The nanobody covers a largely helical face of a phage tail assembly protein from a marine sediment metagenome, along with a loop near that target's C-terminus. The surface mixes hydrophobic patches with charged, mostly acidic, side chains.

Target sequence: MEEIESKVPKLEIDAKNRIVEQTKEIPLIVNGKKTMITIRKLSTGVRNKIRSECSKTTILGGQPQVKVDELEIQEKILAKAIVKAPFEISVEGIKSLPCEVTDYIFEAYTLFAEPTLKKNLE

Starting nanobody: QVQLVESGGGSAQPGGSLRLSCAVSGSGFYTLYMGWFRQAPGKQRELVARISRTGVETNYADSVKGRFTISRDNGWNTVYLQSNSLKPEDSAVYYCNVDVFSFADFGLESYWGQGTQVTVSS

Folding the sequences together gives this model.
């Protein structure tokens, strides 16, 4: 059935059985000129590592509590997701960007790469 | 947790105006889109207008273009819908909608308000 095939996730593998990265180009105006930034989807392992590195577990009343550092997550995501850009691709480089540039790139990344969850709570 | 508070609904005469507001509060999320959907009795919920965090994307239903204007405040915590030249066919329950990236769940989530009635008399 064609409908089932359209819902099945797609994986691209090259001739050497290596996973082909999924990327997207987004424009940024740099010194008055349109420059293309390349972003990529992050692998399961990279996403898990970022989540683990930015999470802290504390004990409150005998119960574990997990807290995440949202800014650190955003910075580490961008440092890994940006493949090509006219600025330093690192956490330090991301921290040096104007906030509207960071927001623009992060918005494009999340819509391109992050899964939709079904937690529409009332 | 994301919390939405809608206001500004009510009754209007044809040709009249209403301004809808939706306040978004909470922590642990990065707002990507804010907007309005509507649902008349017996019909499917439909997009009215939505705006991205960066303002790069703004979408309107064809039926409201030129009459409705979506906007948001500088803090990205309130979205407004200025509804001018109202028609009886604009009568519906209007729902605020917010799409976010959840830092804790590491993915995209969608939240909905409880809805506010807009009634345009014939």
């Amino acid at each position: 059935m064609e409908e089932i095939e359209s819902k099945v996730p797609k994986l691209e593998i090259d001739a050497k059985n290596r996973i082909v990265e999924q990327t997207k180009e987004i424009p940024l105006i740099v010194n008055g000129k349109k420059t293309m930034i390349t972003i990529r989807k992050l692998s399961t392992g990279v996403r898990n590592k970022i989540r683990s590195e930015c999470s802290k577990t504390t004990i409150l009343g005998g119960q574990p509590q997990v807290k995440v550092d949202e800014l650190e997550i955003q910075e580490k995501i961008l440092a890994k997701a940006i493949v090509k850009a006219p600025f330093e691709i690192s956490v330090e480089g991301i921290k040096s960007l104007p906030c509207e540039v960071t927001d623009y790139i992060f918005e494009a990344y999340t819509l391109f790469a992050e899964p939709t969850l079904k937690k529409n709570l009332e | 947790q994301v919390q939405l508070v809608e206001s500004g609904g009510g009754s209007a005469q044809p040709g009249g105006s209403l301004r809808l507001s939706c306040a978004v509060s909470g922590s642990g999320f990065y707002t990507l889109y804010m907007g309005w959907f509507r649902q008349a009795p017996g019909k499917q919920r439909e997009l009215v207008a939505r705006i991205s965090r960066t303002g790069v994307e703004t979408n309107y239903a064809d039926s409201v273009k030129g009459r409705f204007t979506i906007s948001r405040d500088n803090g990205w915590n309130t979205v407004y819908l200025q509804s001018n030249s109202l028609k009886p066919e604009d009568s519906a329950v209007y729902y605020c909608n917010v799409d976010v990236f959840s830092f804790a769940d590491f993915g995209l989530e969608s939240y909905w308000g409880q809805g506010t009635q807009v009634t345009v008399s014939s």

All structures and outcomes here are computed, and none has been tested in the laboratory. Numbering is sequential along each chain, not an antibody scheme. Substituted residues always belong to the binder, and their contact partners to the target. Each variant is built on the running best, initially the starting nanobody, and compared with it.

The first variant combines Ser27→Tyr, Leu32→Val and Phe103→Val. Ser27 grazes target Glu70, Leu32 rests on Glu107 and Thr110, and Phe103 lies against Glu70 and Ile73. The set is predicted to destabilize the complex. Val103 keeps both partners and adds others, but the binder shifts and its Gly28 loses a backbone hydrogen bond to target Glu70. The smaller side chains may seat the loops differently.

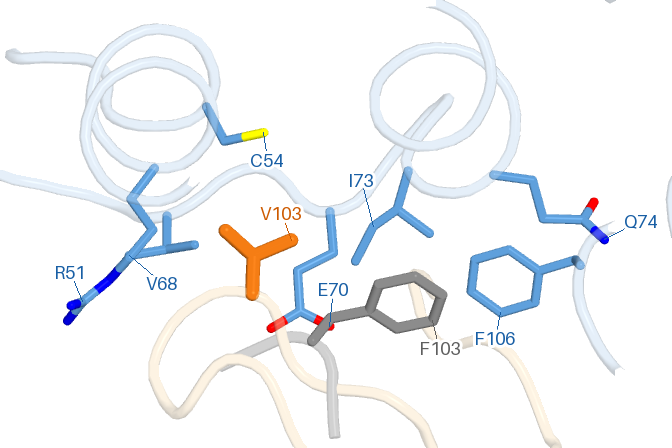
Phe103→Val near target Arg51, Val68, Glu70 and Ile73, with the old side chain gray, the new one orange and target residues blue. These views use one predicted model apiece and draw its polar contacts as dashes; the discussion ignores those that don't recur across predictions.

Next come Gly28→Asp, Phe106→Leu, Gly107→Gln and Leu108→Val. Gly28 bonds to target Glu70, and binder Phe106 sits among Arg47, Arg51, Ile73 and Ile77. Gly107 skims the target's C-terminal loop, where Leu108 pairs backbones with Pro115 and Leu117. The prediction is a less stable complex. The binder moves, Leu106 misses Ile77 and the backbone pairing disappears, while Asp28 probably repels Glu70.

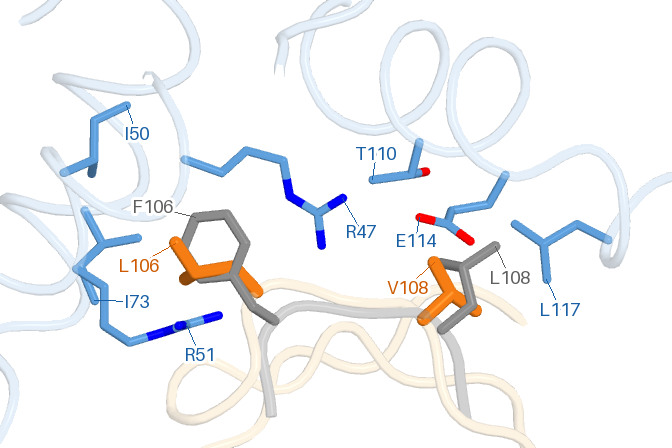
Phe106→Leu and Leu108→Val with target Arg47, Ile73, Glu114 and Leu117.

Leu32→Glu, Phe101→Gln, Ala104→Asn and Ser110→Thr follow. Leu32 meets target Glu107 and Thr110, Phe101 covers target Ile77, Phe106, Thr110 and Glu114, Ala104 bonds to Arg51, and Ser110 brushes the loop. This variant is predicted to destabilize the complex severely, and no reliable binding geometry emerges. Polar groups on a hydrophobic patch and an acid beside Glu107 are plausible causes.

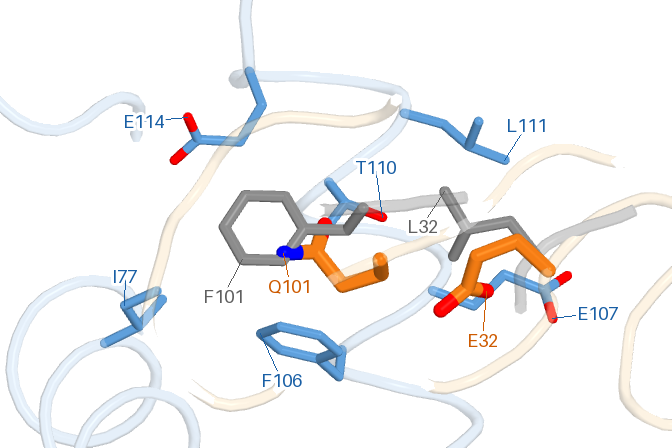
Phe101→Gln and Leu32→Glu overlaid on the earlier pose, near target Ile77, Phe106 and Glu107.

Tyr33→Leu alters a contact with target Leu111, while Phe106→Asp and Leu108→Tyr change the residues facing the Ile73/Ile77 pocket and the loop. Predicted stability falls sharply, leaving the binder's placement uncertain. Although arginines flank that pocket, its isoleucines probably make it a poor home for aspartate.

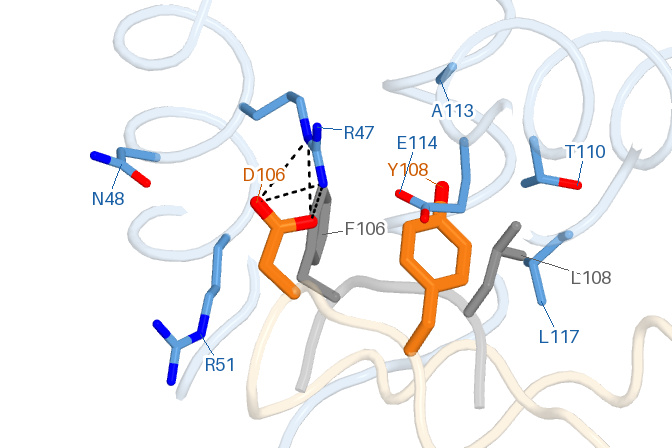
Phe106→Asp and Leu108→Tyr with target Arg47, Arg51, Thr110 and Glu114.

Another variant carries Tyr30→Phe, Asp105→Thr, Leu108→Arg and Glu109→Tyr. Tyr30 hydrogen-bonds to target Asp103, Asp105 grazes Arg51, Leu108 lies on Thr110 and Pro115, and Glu109 meets Leu117. Together they are predicted to stabilize the complex greatly, and all four enter the running best. Phe30 rests on target Asp103, Phe106 and Glu107, and Tyr109 on Lys118. Arg108 bonds to the Glu114 backbone and pairs its own backbone with Leu117 and Lys118. A better grip on the loop and less negative charge may both help, though no substitution is isolated.

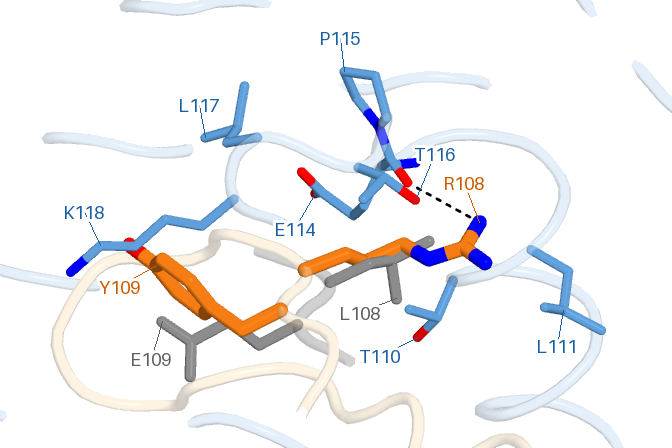
Leu108→Arg and Glu109→Tyr along target Glu114 through Lys118.

Arg53→Val, Ala104→Leu and Tyr109→Arg replace residues that respectively form a salt bridge with target Asp103, skim Arg51 and Val68, and lean on Lys118. The trio is predicted to destabilize the complex. Leu104 reaches Val66 and bonds to Arg51, but this apparently cannot repay the lost salt bridge, backbone bonds to Glu107 and Lys118 contact.

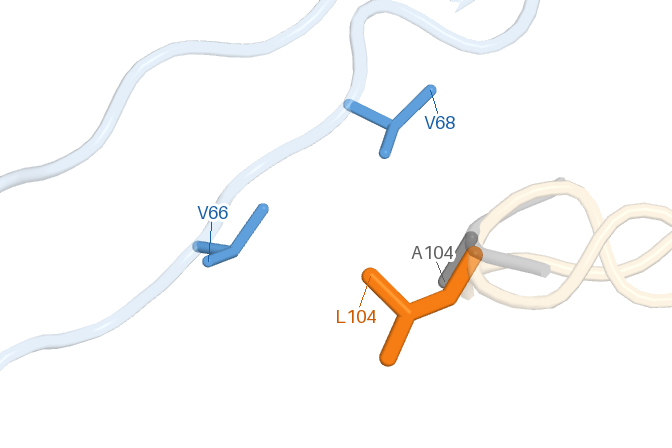
Ala104→Leu beside target Val66 and Val68.

Gly28→Arg, Phe30→Leu, Ala104→Ser and Arg108→Pro affect the bond to target Glu70, the ring against target Phe106, a slight Arg51 contact and the loop pairing. Strong destabilization is predicted, with no dependable pose. Proline lacks both a backbone NH and arginine's donors, so it could undo the bonds to the loop.

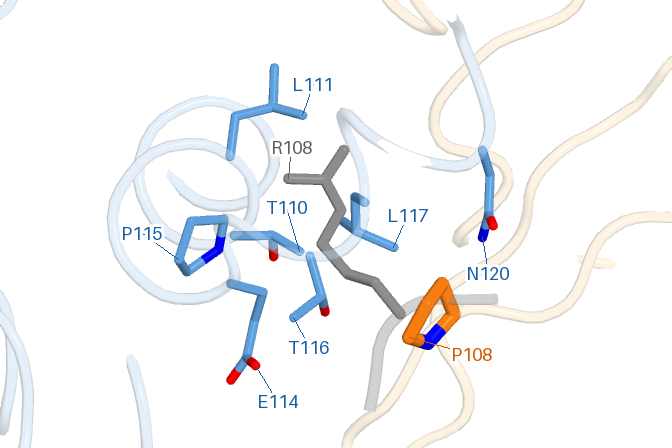
Arg108→Pro with target Thr110 and Glu114 through Leu117.

In Arg53→Leu, Asp99→Thr and Phe106→Tyr, the outgoing residues pair with target Asp103, graze Thr116 and fill the Ile73/Ile77 pocket. The modelled complex is less stable. Leu53 touches Asp103 without a salt bridge, and Tyr106 bonds to the Arg47 and Arg51 backbones but loses Ile50. Either loss could be responsible.

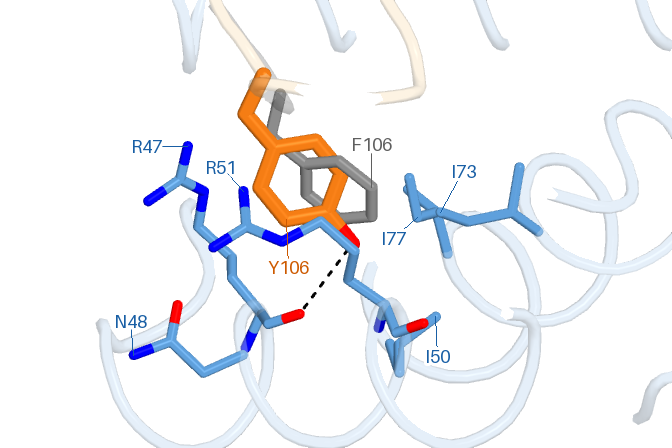
Phe106→Tyr among target Arg47, Ile50, Arg51, Ile73 and Ile77.

Leu32→Ile and Tyr33→Phe, both at target Leu111, accompany Phe106→Met in the pocket and Ser110→Asp, where serine brushes Lys119 and Asn120. Predicted stability is essentially unchanged, so the running best stays. Ile32 and Phe33 still meet Leu111, and Met106 holds Arg47, Arg51 and Ile77, suggesting some tolerance for similar hydrophobic side chains.

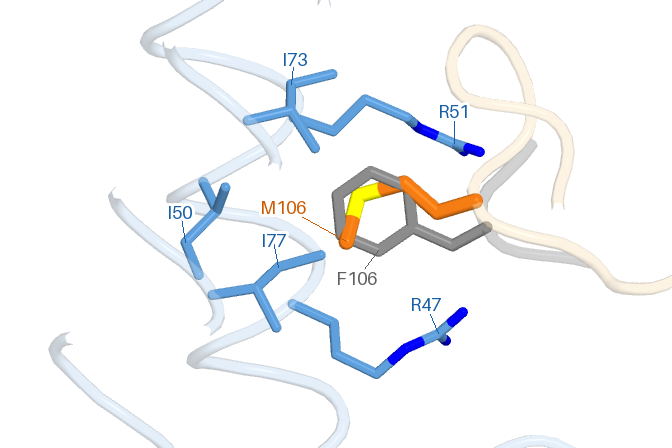
Phe106→Met among target Arg47, Ile50, Arg51, Ile73 and Ile77.

A related variant repeats Tyr33→Phe, Phe106→Met and Ser110→Asp with Asp99→Leu, replacing a light contact with target Thr116. This combination is predicted to destabilize the complex. Phe33 and Met106 retain most of the packing, while Leu99 finds no steady partner. Position 99 may prefer a polar residue, although the absence of Ile32 also separates the two variants.

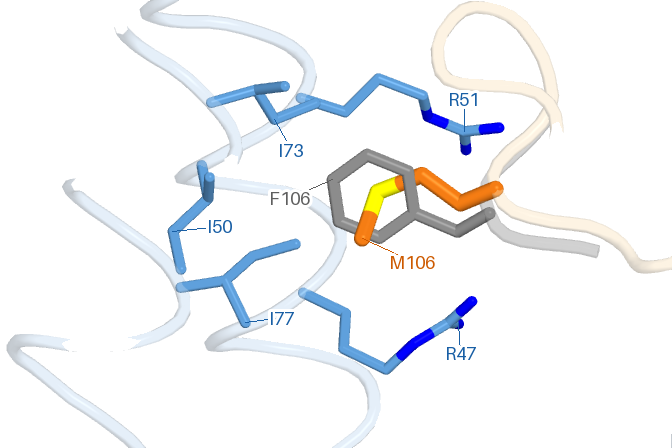
Phe106→Met with target Arg47, Arg51, Ile73 and Ile77.

Gly28→His, Leu32→Phe and Ser110→Tyr put rings at positions facing target Glu70, Leu111 and Lys119, respectively. The complex is predicted to lose stability. Yet His28 adds a hydrogen bond to Glu70, Phe32 keeps leucine's partners, and Tyr110 settles on Thr116 and Lys118. The contacts do not explain this result.

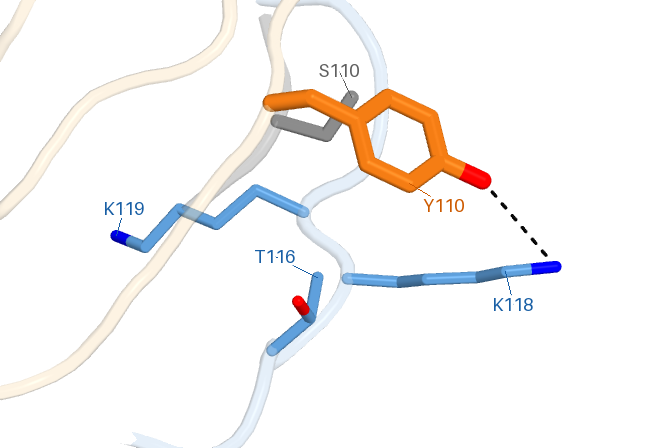
Ser110→Tyr near target Thr116, Lys118 and Lys119.

Leu32→Ile, Phe106→Met and Ser110→Asp return with Glu57→Ile, where glutamate only skims target Leu111. The predicted effect is neutral, and nothing is carried forward. Ile57 remains peripheral, and Met106 gives up Ile50 and Ile73, perhaps offset by a restored backbone bond from binder Ala104 to target Arg51.

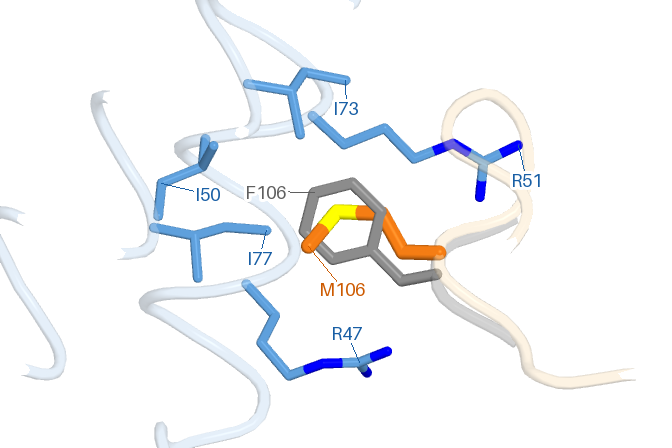
Phe106→Met beside target Arg47, Ile50, Ile73 and Ile77.

Phe30→Pro, Ser52→Asn, Arg53→Gln and Arg108→Ser change three residues gathered around target Asp103 and Glu107, including Ser52 with its hydrogen bond to Glu107, and one holding the loop. They are predicted to destabilize the complex heavily. The binder cannot be placed reliably, possibly because two anchoring regions are disturbed at once.

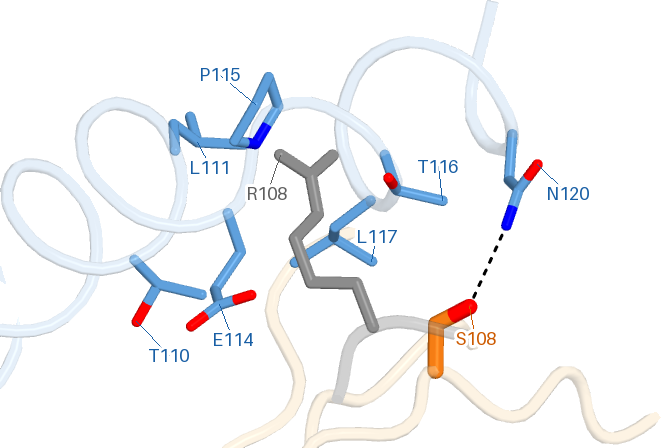
Arg108→Ser with target Thr110 and Glu114 through Leu117.

Gly107→Leu, Tyr109→Trp and Tyr111→Asn lie along the target's tail, where Gly107 grazes Leu117 and the tyrosines rest on Lys118 and Leu121. A large loss of stability is predicted, without a trustworthy pose. Leucine may restrict a turn that glycine allows, or the aromatic changes may spoil the fit to the tail.

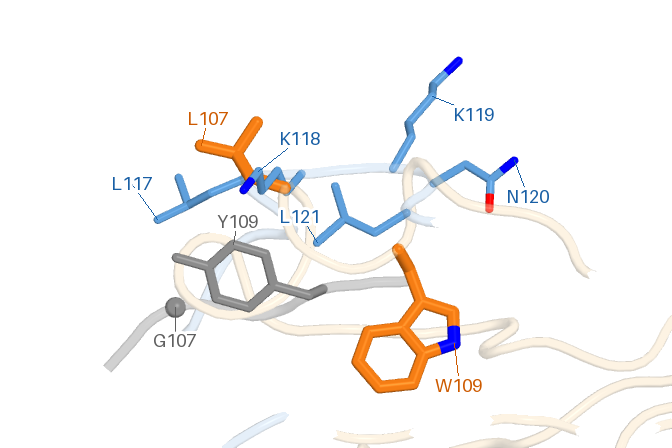
Tyr109→Trp and Gly107→Leu overlaid on the earlier pose, along target Leu117 through Leu121.

The next variant joins Leu32→Val, Glu57→Ile and Ser110→Asp. Leu32 contacts target Glu107, Thr110 and Leu111, whereas the other two sit at the rim. It is predicted to stabilize the complex and becomes the running best. Val32 keeps only Leu111, Asp110 lies loosely near Lys118 and Lys119, and binder Arg108 gains a bond to the target's Thr110 backbone. Valine may leave arginine more room, and aspartate may attract the lysines, but each substitution has also appeared in variants that brought no gain.

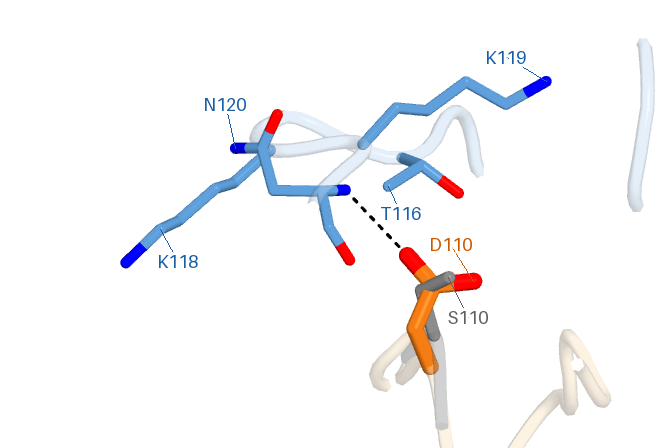
Ser110→Asp near target Thr116, Lys118, Lys119 and Asn120.

Phe30→Lys and Phe103→His replace two rings touching target Phe106, while Arg108→Val replaces the side chain bonded to the Thr110 and Glu114 backbones. The model predicts a far less stable complex. Lys30 forms a salt bridge with Asp103, but His103 loses target Gln74 and Phe106, Val108 cannot supply arginine's bonds, and binder Gly28 releases Glu70. These losses seem to outweigh the new ion pair.

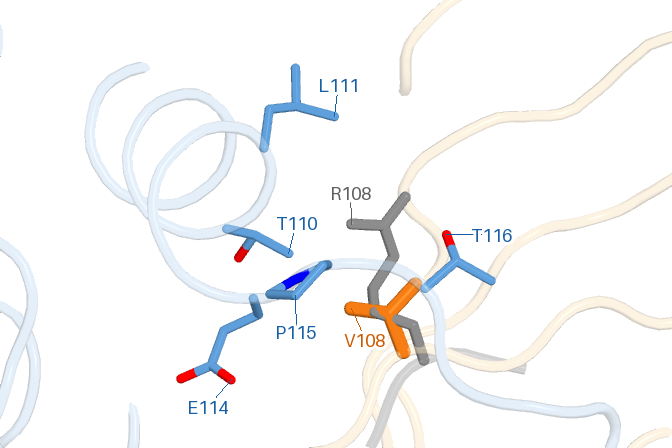
Arg108→Val with target Thr110, Glu114, Pro115 and Thr116.

Ala104→Ser, Phe106→Tyr and Arg108→Lys involve the rim by target Val68, the Ile73/Ile77 pocket and the loop. They are predicted to destabilize the complex. Ser104 stays marginal and Lys108 preserves the bonds to Thr110 and Glu114, but it loses Pro115, and Tyr106 again misses Ile50. The added hydroxyl may fit the pocket poorly.

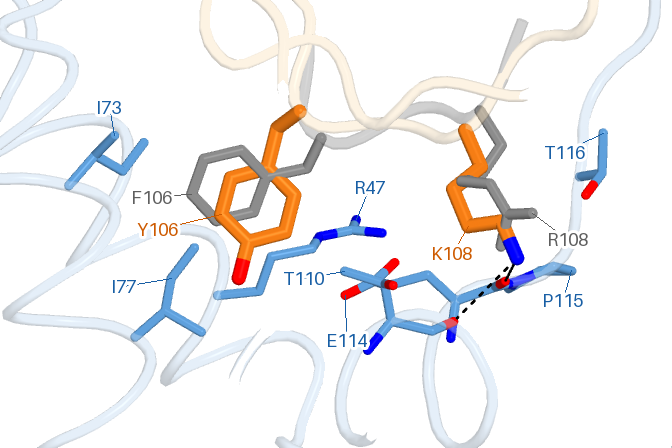
Phe106→Tyr and Arg108→Lys with target Arg47, Ile77, Thr110 and Glu114.

Thr58→Ile, Asp99→Asn and Ala104→Arg alter one residue with no steady contact, one grazing target Thr116 and one skimming Arg51 and Val68. The variant is predicted to stabilize the complex, and all three substitutions are kept. Asn99 hydrogen-bonds to Thr116, while binder Arg108 and Tyr109 gain contacts with Leu111 and Leu117. Ile58 and Arg104 add no contacts, so a closer fit along the loop is a plausible reason, though credit cannot be divided.

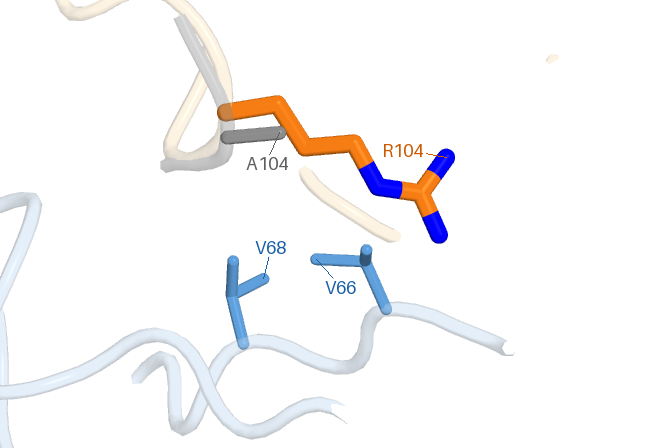
Ala104→Arg beside target Val66 and Val68.

This is the best design overall, predicted to form a much more stable complex than the starting nanobody, with a confidently modelled interface.

Final sequence: QVQLVESGGGSAQPGGSLRLSCAVSGSGFFTVYMGWFRQAPGKQRELVARISRTGVIINYADSVKGRFTISRDNGWNTVYLQSNSLKPEDSAVYYCNVNVFSFRTFGRYDYWGQGTQVTVSS

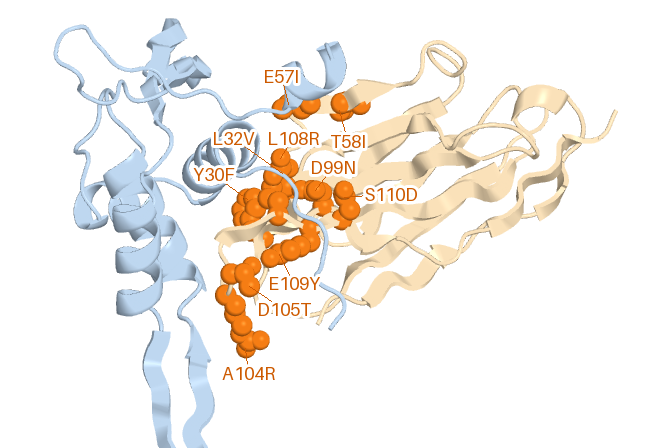
The final complex, with the target pale blue, the binder pale orange and side chains that differ from the start as orange spheres.

The predictions favor a hydrophobic center, with binder phenylalanines at 30, 101, 103 and 106 covering target Ile50, Ile73, Ile77 and Phe106, and binder Val32 and Tyr33 on target Leu111. Beside it, they favor binder Ser52, Arg53 and Thr54 as polar partners for target Asp103 and Glu107, and binder Gly28 against target Glu70. The target's C-terminal loop is best served by a long hydrogen-bond donor at binder position 108, preferably arginine, supported by Asn99 and Tyr109.

Because substitutions always come in groups, the cautions are inferences. Methionine at binder position 106 is tolerated in some combinations, but the predictions disfavor variants that make the central rings polar, remove Arg53, enlarge Gly28 or Gly107, or put proline at 30 or 108. They also suggest that extra contacts at the rim do not by themselves bring greater stability.